# Editing an antibody Fv against a polymer-forming cytoskeletal protein

The target is a polymer-forming cytoskeletal protein from Alphaproteobacteria, or possibly one domain of it. Its site spans strands and loops, where acidic side chains lie near surfaces suited to packing.

Target sequence: MSEITYISKEVSVEGVLEADDLKVVVAGSFSGNINANEVILEEGSRFDGEVDARIIVIEGELKGKVKSYQLKVSETARVDGELQTNSIEVASGAEIAGSISRVS

Starting Fv: VH: EVQLQQSGPELVRPGASMKISCKASGYSSPRTRFNWVKQSHGKNLEWIGLIREKNGKPSYNQKFKGKATLTVDKSSSTAYMELLSLTSEDSAVYYCAREDYNRYKPDVESYWGQGTTLTVSS VL: QAVVTQESALTTSPGETVTLTCRSSTGAIDELSFLNWVQEKPDHLFTGLIGGVSNRVPGVPARFSGSLIGDKAALTITGAQTEDEAIYFCALRYGSHWVFGGGTKLTVL

Here is the predicted structure of the unmutated complex.
């Protein structure tokens, strides 16, 4: 069973989160780099920087870079940046500005 | 191209400690992991733990916490496993396996050492 | 603790197609699962065969293929050869931990 790293709504973090085999859930604010197996940016969250994970789900705000195998962008998401992924699902209502390219 | 060379077989007394080395040759990546596996009594395989070459951070099977200690020397691309307080139950063949992982694809390739036989004499 | 289950033994004949399966006690194996198929031949010779669900490791013969069947992972040997007589392990990763199945002894008669 994988443990979950949860960054609550009241928390702001600046730095590097190395959680290579874990699931990370961000409800608050994060600025910097996240490396994980799965990252969920919950509705209301704010992320600025680079997120690198096998699975990324965006329900909140992201500015910066995404690198993943699978990317899901929910209807509540607001994304501004570079998205590199093998597959992407974009829900109706999502806002995306920037570029989308295939991860190689 | 990728080869793992383990240290040779060992015969040790109960209560002793011993260290097994696993030297990798070939290209290493930021995501290289050295896994350690115990094979007892024929075909049973147990994962002992891994160590991440990038930062030297290990992860252990709970069963082997306190028994095994994993380290890595990045400069020589050599992983080590030290086994403590040996008993006859520790007699087995021990393997290192290099995990060749690409996060952006569904692949996890593995490359295996030749094994190190440990015999703990009573 | 997670348990990975494989058939203990299977027998086939040269030229036949045989399928080995791997089941996780924690749920379905899917395309996102970290999975490894490994072959053990005599004298403790271990060779990685399939990484992930279906990625054949370079140098592994094309007769070996990986797939999903229902909730299980499968290793299929299409046109088995006598040299394929070996023990085949499935390993699954849960977080940072790998768990091996008990291994399937394949006999080719």
């Amino acid at each position: 069973m994988s443990e979950i790293t949860y960054i609550s709504k009241e928390v702001s973090v600046e730095g590097v989160l190395e959680a290579d085999d874990l699931k990370v859930v961000v409800a608050g604010s994060f600025s910097g780099n996240i490396n994980a197996n799965e990252v969920i940016l919950e509705e209301g969250s704010r992320f600025d920087g680079e997120v690198d994970a096998r699975i990324i789900v965006i329900e909140g705000e992201l500015k910066g870079k995404v690198k993943s195998y699978q990317l899901k962008v929910s209807e509540t998401a607001r994304v501004d940046g570079e998205l590199q992924t093998n597959s992407i699902e974009v829900a109706s209502g999502a806002e995306i500005a920037g570029s989308i390219s295939r991860v190689s | 191209e990728v080869q793992l060379q383990q240290s040779g077989p060992e015969l040790v007394r109960p209560g002793a400690s011993m260290k097994i080395s696993c030297k990798a040759s070939g290209y290493s990546s930021p995501r290289t992991r050295f896994n350690w596996v115990k094979q007892s009594h024929g075909k049973n395989l147990e994962w002992i733990g891994l160590i991440r070459e990038k930062n030297g951070k290990p992860s252990y099977n709970q069963k082997f916490k306190g028994k095994a200690t994993l380290t890595v020397d990045k400069s020589s691309s050599t992983a080590y496993m030290e086994l403590l307080s040996l008993t006859s139950e520790d007699s087995a063949v021990y393997y290192c396996a290099r995990e060749d992982y690409n996060r952006y694809k569904p692949d996890v390739e593995s490359y295996w050492g030749q094994g190190t036989t440990l015999t703990v004499s009573s | 603790q997670a348990v990975v289950t494989q058939e203990s033994a299977l027998t086939t004949s040269p030229g036949e197609t045989v399928t080995l399966t791997c089941r996780s006690s924690t749920g379905a194996i899917d395309e996102l699962s970290f999975l490894n198929w490994v072959q053990e031949k005599p004298d403790h010779l271990f060779t990685g065969l399939i990484g992930g669900v279906s990625n054949r490791v370079p140098g592994v013969p094309a007769r070996f293929s990986g797939s999903l069947i229902g909730d299980k992972a499968a290793l299929t040997i299409t046109g088995a050869q006598t040299e394929d007589e070996a023990i085949y392990f499935c390993a699954l990763r849960y977080g940072s931990h790998w768990v091996f199945g008990g291994g399937t002894k394949l006999t080719v008669l």

Every structure and outcome here is a computed prediction, not an experimental finding. Numbering runs sequentially along each chain. Binder residues carry VH or VL, while unprefixed residues, such as the site's Asp20, Asp21 and Asp52, are the target's. Each mutant is made from and compared with the incumbent, the best design so far.

## VH Arg103→Leu

If VH Arg103→Leu is the only change, does predicted binding stay the same? No, it decreases. This CDR-H3 arginine forms salt bridges with Asp20 and Asp52 and hydrogen-bonds to the backbone of Ala36 and Asp52. Leucine's side chain can do neither, a likely reason for the drop, though the mutant cannot be placed reliably.

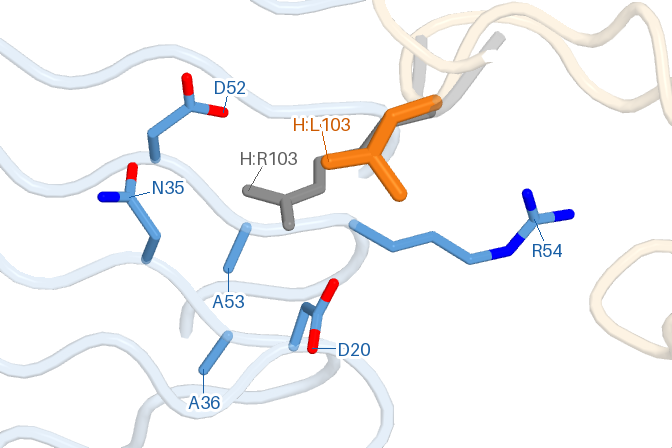
VH Arg103→Leu near Asp20 and Asp52, with the old side chain gray, the new one orange and target residues blue. Here and below, any dashes link polar atoms that lie close in one sampled model; the description keeps to bonds found in a majority of the models.

## VH Pro106→Lys + VL Val57→Met

Is modelled binding gained or reduced with VH Pro106→Lys + VL Val57→Met? Gained, and both edits carry forward. The CDR-H3 lysine rests against Tyr69 as proline does, while VL position 57, in CDR-L2, has no lasting contact either way. VH Arg103 gains a backbone hydrogen bond to Arg54 and loses packing against Asp52. Neither edit can be credited alone.

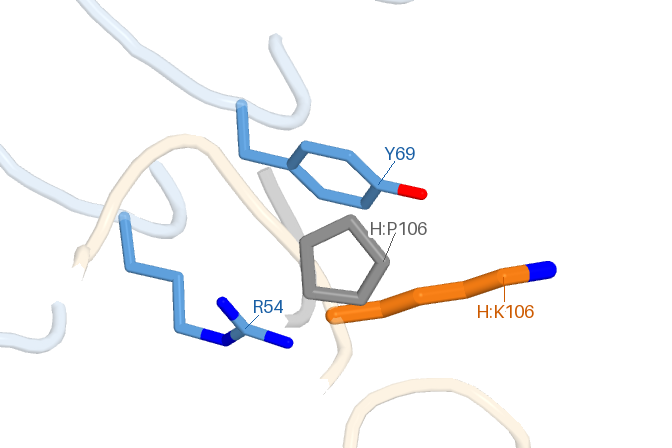
VH Pro106→Lys beside Arg54 and Tyr69.

## VH Arg33→Pro + VL Phe34→Val

Which word describes the predicted effect of VH Arg33→Pro + VL Phe34→Val on binding? Decline. The CDR-H1 arginine pairs with Asp20 and Asp21, and the CDR-L1 phenylalanine lies against Arg54. Neither replacement holds a contact. VH Lys54 picks up salt bridges to Glu18 and Asp20, apparently too little compensation.

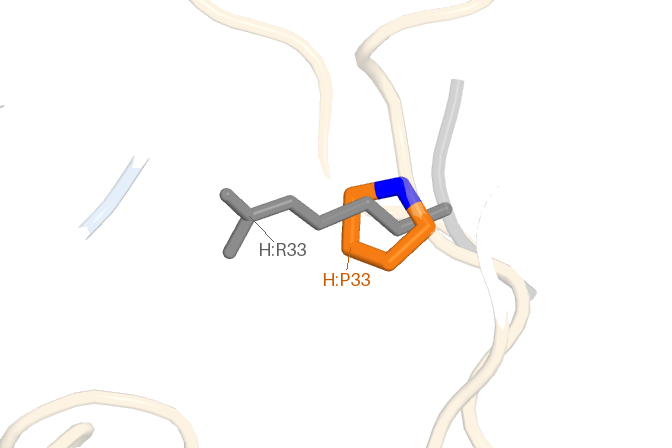
VH Arg33→Pro, with the old binder overlaid on the new pose and no target residue near enough to draw.

## VH Tyr104→Phe

Is VH Tyr104→Phe expected to tighten or loosen the grip? Loosen it. The CDR-H3 ring still meets Asp52, Lys67 and Ser68, but loses its hydrogen bond to Asp52 and its contact with Val103. Only the hydroxyl is removed, suggesting that this spot rewards a polar tip.

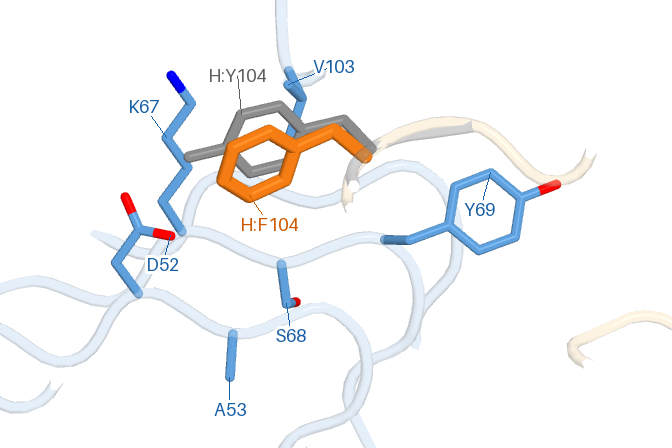
VH Tyr104→Phe among Asp52, Lys67, Ser68 and Val103.

## VH Tyr104→Gly + VL Ser96→Gly

How does VH Tyr104→Gly + VL Ser96→Gly bind compared with the incumbent? Far more weakly, by prediction. Glycine offers nothing to replace the tyrosine's ring and hydroxyl or the CDR-L3 serine's contact with Asp21, and it may make both loops floppier. No dependable structure emerges to confirm this.

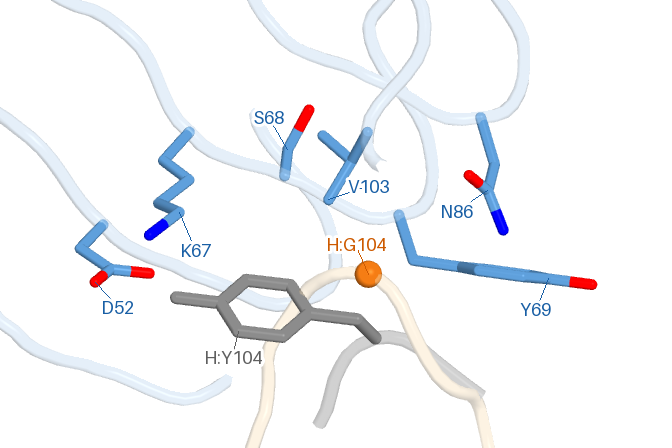
VH Tyr104→Gly with Asp52, Lys67, Ser68 and Val103.

## VH Tyr104→Phe + VH Lys106→Pro

If only VH Tyr104→Phe + VH Lys106→Pro separates a mutant from the incumbent, does computed binding hold steady? No, it falls. The pair removes the hydroxyl that bonds to Asp52 and restores the starting proline where lysine meets Tyr69. The phenylalanine already costs something alone. The proline's share is unclear, as is the mutant's placement.

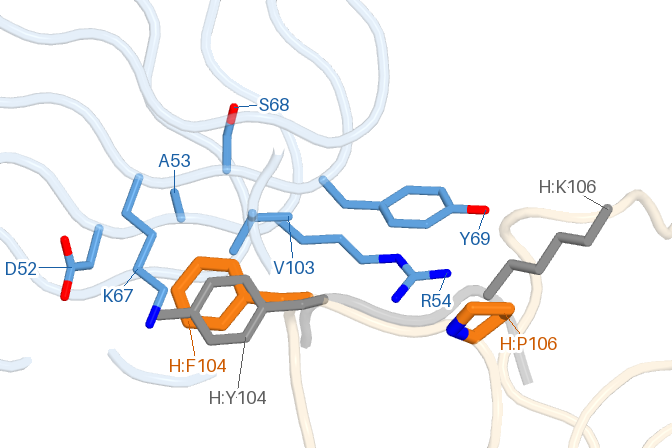
VH Tyr104→Phe + VH Lys106→Pro near Asp52, Arg54 and Tyr69.

## VH Arg103→Leu, with VH Lys106 present

Does VH Arg103→Leu raise or reduce predicted binding in this background? It reduces it. The incumbent's arginine still bridges Asp20 and Asp52, so lost charge pairing is again a plausible cause, although the leucine's own contacts remain uncertain.

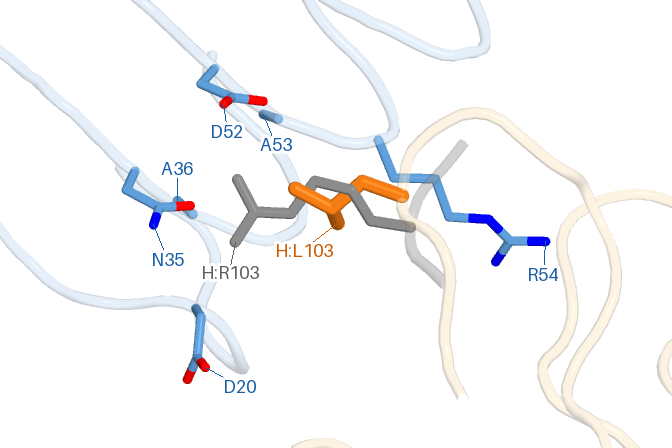
VH Arg103→Leu near Asp20, Asp52 and Arg54.

## VH Arg52→Tyr + VH Tyr101→Phe

What change in binding is predicted for VH Arg52→Tyr + VH Tyr101→Phe? None, roughly, so the incumbent stays. In CDR-H2, salt bridges to Asp20 and Asp21 give way to packing against both and a hydrogen bond to Asp21, perhaps a fair exchange. VH position 101 only grazes the target before and after.

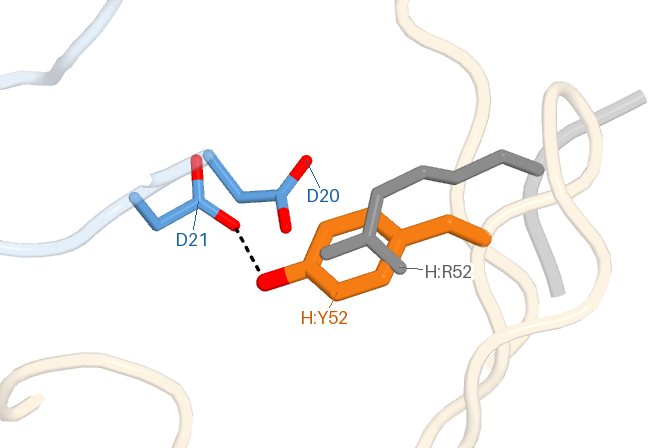
VH Arg52→Tyr beside Asp20 and Asp21.

## VH Lys106→Asn

Does VH Lys106→Asn tighten or loosen the modelled grip? It tightens it greatly, making this mutant the incumbent. Asparagine keeps the contact with Tyr69. Elsewhere, VH Arg31 gains a salt bridge to Asp52 and VH Arg103 a hydrogen bond to Asn35, while VH Arg33 and VH Arg52 lose their bridges to Asp20. A shorter, neutral side chain may sit more easily near the positive Arg54 and let the interface resettle.

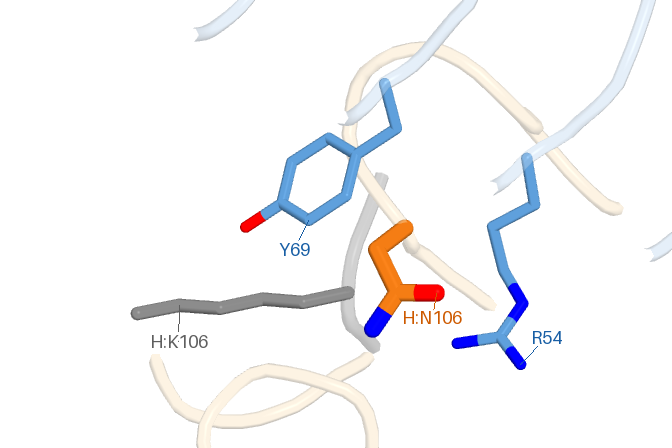
VH Lys106→Asn beside Arg54 and Tyr69.

## VH Arg103→Leu, with VH Asn106 present

How does VH Arg103→Leu compare with this incumbent? It is predicted to bind far more weakly. Leucine still lies against Ala53 and Arg54, but the polar links to Asp20, Asn35, Ala36 and Asp52 vanish, along with the bridge from VH Arg31 to Asp52. Packing alone seems a poor substitute for that network.

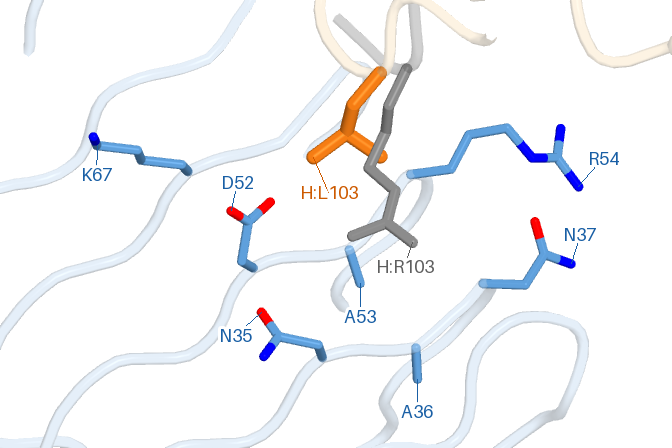
VH Arg103→Leu among Asn35, Asp52, Ala53 and Arg54.

## VH Arg31→Tyr

With VH Arg31→Tyr as the sole difference, is expected binding unchanged? No, it decreases. The CDR-H1 arginine forms a salt bridge with Asp52, which the uncharged tyrosine merely brushes. This suggests that the recently acquired bridge is useful.

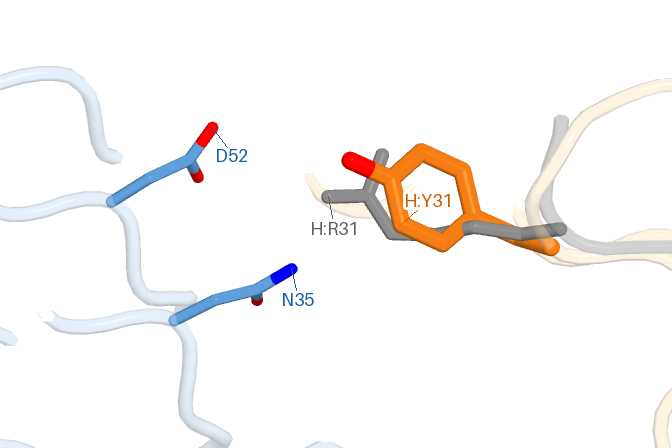
VH Arg31→Tyr near Asn35 and Asp52.

## VH Asn106→Ser

Is computed binding gained or reduced with VH Asn106→Ser? Sharply reduced. Asparagine sits against Tyr69, whereas serine only skims Tyr69 and Arg54. VH Arg31 loses Asp52, and new links elsewhere to Asp20 and Arg54 do not appear to compensate. Serine is also neutral and polar, so asparagine's size and amide probably matter.

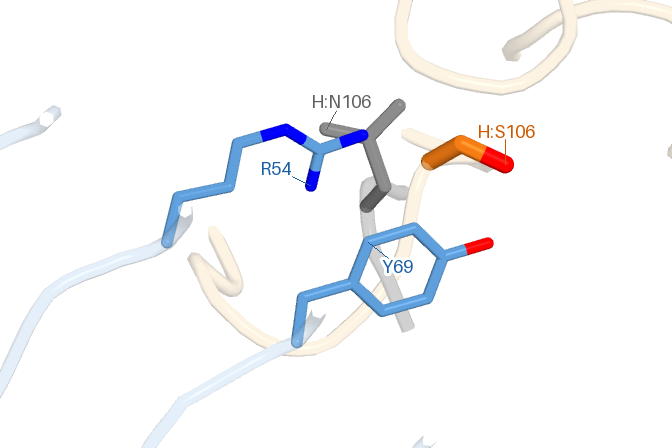
VH Asn106→Ser beside Arg54 and Tyr69.

## VL Leu32→Pro

What verdict sums up predicted binding after VL Leu32→Pro? Decline. This CDR-L1 position keeps its backbone hydrogen bond to Arg54 and its contact with Tyr69, but no longer reaches Ile55. Proline's shorter reach or rigid backbone may be responsible.

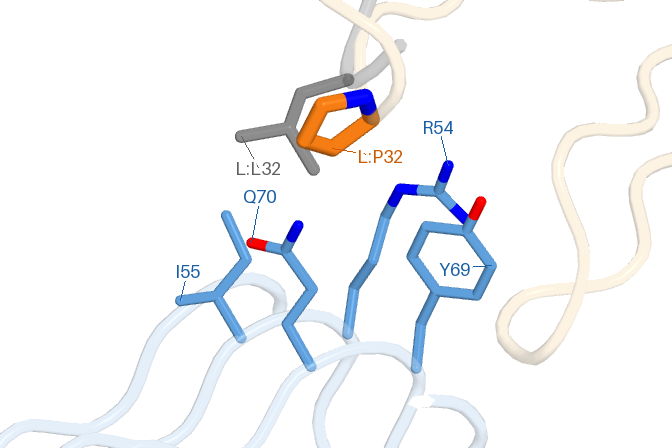
VL Leu32→Pro with Arg54, Ile55 and Tyr69.

## VL Phe34→Leu

Should VL Phe34→Leu tighten or loosen the predicted hold? Tighten it, and the edit joins the incumbent. Leucine has only a glancing contact with Arg54, where phenylalanine packs, so local contacts do not explain the gain. The smaller side chain may let others settle: VH Arg103 gains a hydrogen bond to the Asp20 backbone, and VL Ser96 meets Asp21.

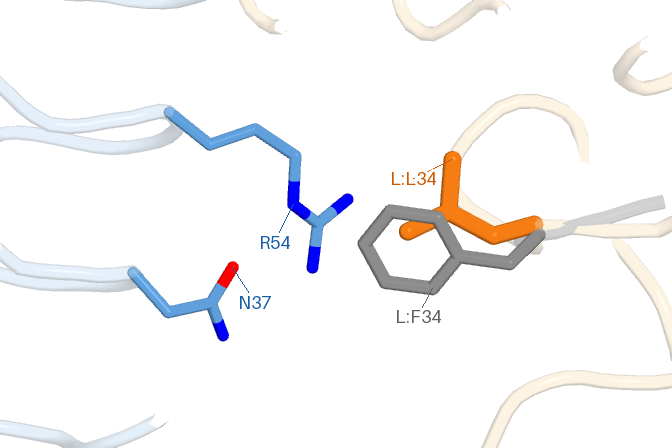
VL Phe34→Leu near Asn37 and Arg54.

## VH Arg33→His + VH Tyr104→Leu

How does VH Arg33→His + VH Tyr104→Leu bind relative to the incumbent? More weakly, as modelled. Histidine trades the Asp21 salt bridge for packing there and a hydrogen bond to Asp20. Leucine retains Lys67, Ser68 and Val103 but loses Asp52. VH Arg31 and VH Arg103 also lose salt bridges. Poorer pairing with the aspartates is a likely cause, though neither edit is isolated.

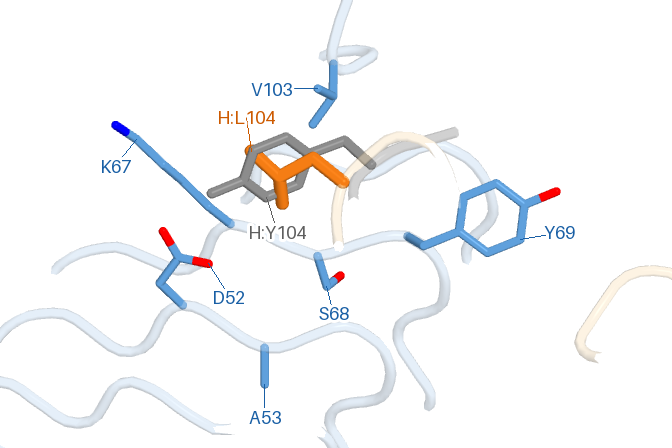
VH Tyr104→Leu among Asp52, Lys67, Ser68 and Val103.

## VL Leu32→Tyr

If VL Leu32→Tyr is the only edit, does predicted binding remain level? No, it drops steeply. Tyrosine keeps the backbone bond to Arg54 and the contact with Tyr69, and adds packing and a hydrogen bond with Gln70. These contacts do not explain the loss, though the ring may be awkward to accommodate.

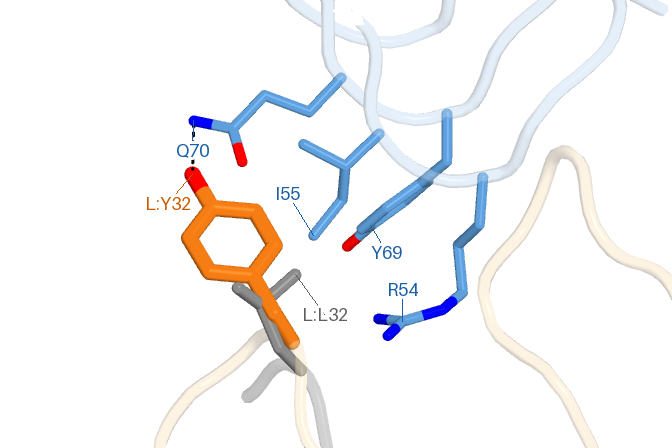
VL Leu32→Tyr with Arg54, Tyr69 and Gln70.

## VL Leu32→Lys

Does expected binding grow or shrink with VL Leu32→Lys? It shrinks. The backbone bond to Arg54 survives, but the side chain leaves Tyr69 for Ile55 and Gln70. Losing that aromatic neighbor, or bringing positive charge near Arg54, could account for the result.

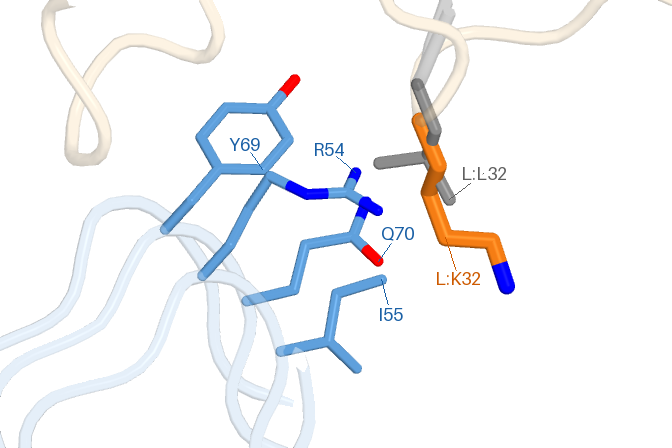
VL Leu32→Lys with Arg54, Ile55, Tyr69 and Gln70.

## VH Arg103→Met

What is the computed consequence of VH Arg103→Met for binding? Decline. Methionine lies along Asp52, Ala53 and Arg54 but makes none of arginine's salt bridges or hydrogen bonds, and VH Arg31 loses its bridge to Asp52. As with leucine, a nonpolar chain seems unable to replace the charged tip.

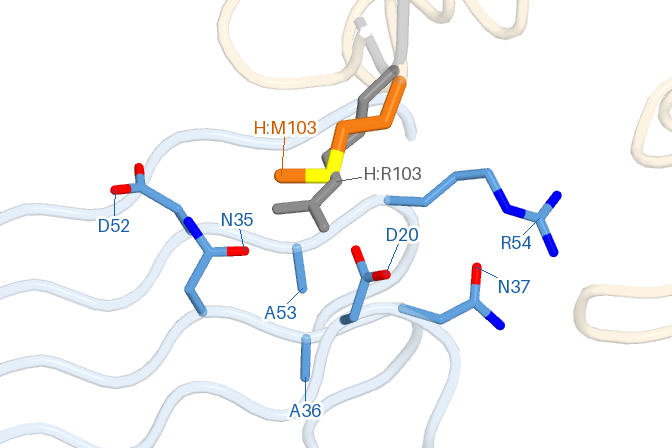
VH Arg103→Met near Asp20, Asp52, Ala53 and Arg54.

## The resulting design

The best design carries VH Pro106→Asn + VL Phe34→Leu + VL Val57→Met and is predicted to bind far better than the start. In its confidently modelled interface, VH Asn106 both rests against Tyr69 and hydrogen-bonds to Arg54. VL Met57 is never tested alone, so its contribution is unknown.

Final Fv: VH: EVQLQQSGPELVRPGASMKISCKASGYSSPRTRFNWVKQSHGKNLEWIGLIREKNGKPSYNQKFKGKATLTVDKSSSTAYMELLSLTSEDSAVYYCAREDYNRYKNDVESYWGQGTTLTVSS VL: QAVVTQESALTTSPGETVTLTCRSSTGAIDELSLLNWVQEKPDHLFTGLIGGVSNRMPGVPARFSGSLIGDKAALTITGAQTEDEAIYFCALRYGSHWVFGGGTKLTVL

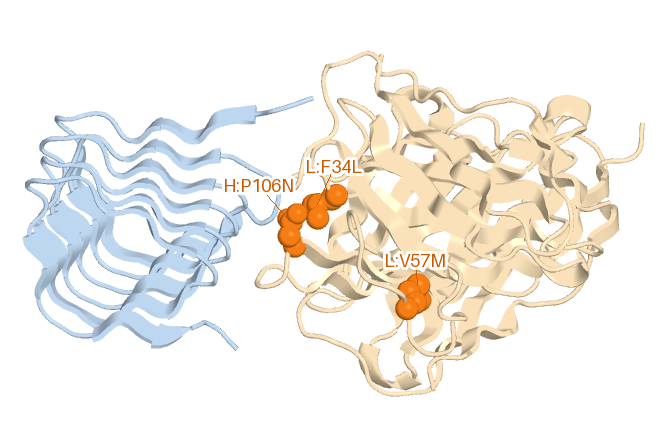
The whole final complex, with the target pale blue, the binder pale orange and side chains that differ from the start as orange spheres.

## What this target wants from a binder

The predictions favor positive charges and hydrogen-bond donors facing the aspartates. VH Arg103 spans Asp20 and Asp52, supported at Asp52 by VH Arg31 and by VH Tyr104, whose ring also covers Lys67 and Ser68. VH Arg33, VH Arg52 and VL Arg93 pair with Asp21, although tyrosine at VH position 52 is tolerated in a paired edit.

Around Arg54 and Tyr69, the predictions prefer neutral, medium-sized side chains: asparagine at VH position 106 and leucine at VL positions 32 and 34. They argue against nonpolar replacements for VH Arg103, removing the hydroxyl of VH Tyr104, tyrosine at VH position 31, serine at VH position 106, and proline, tyrosine or lysine at VL position 32.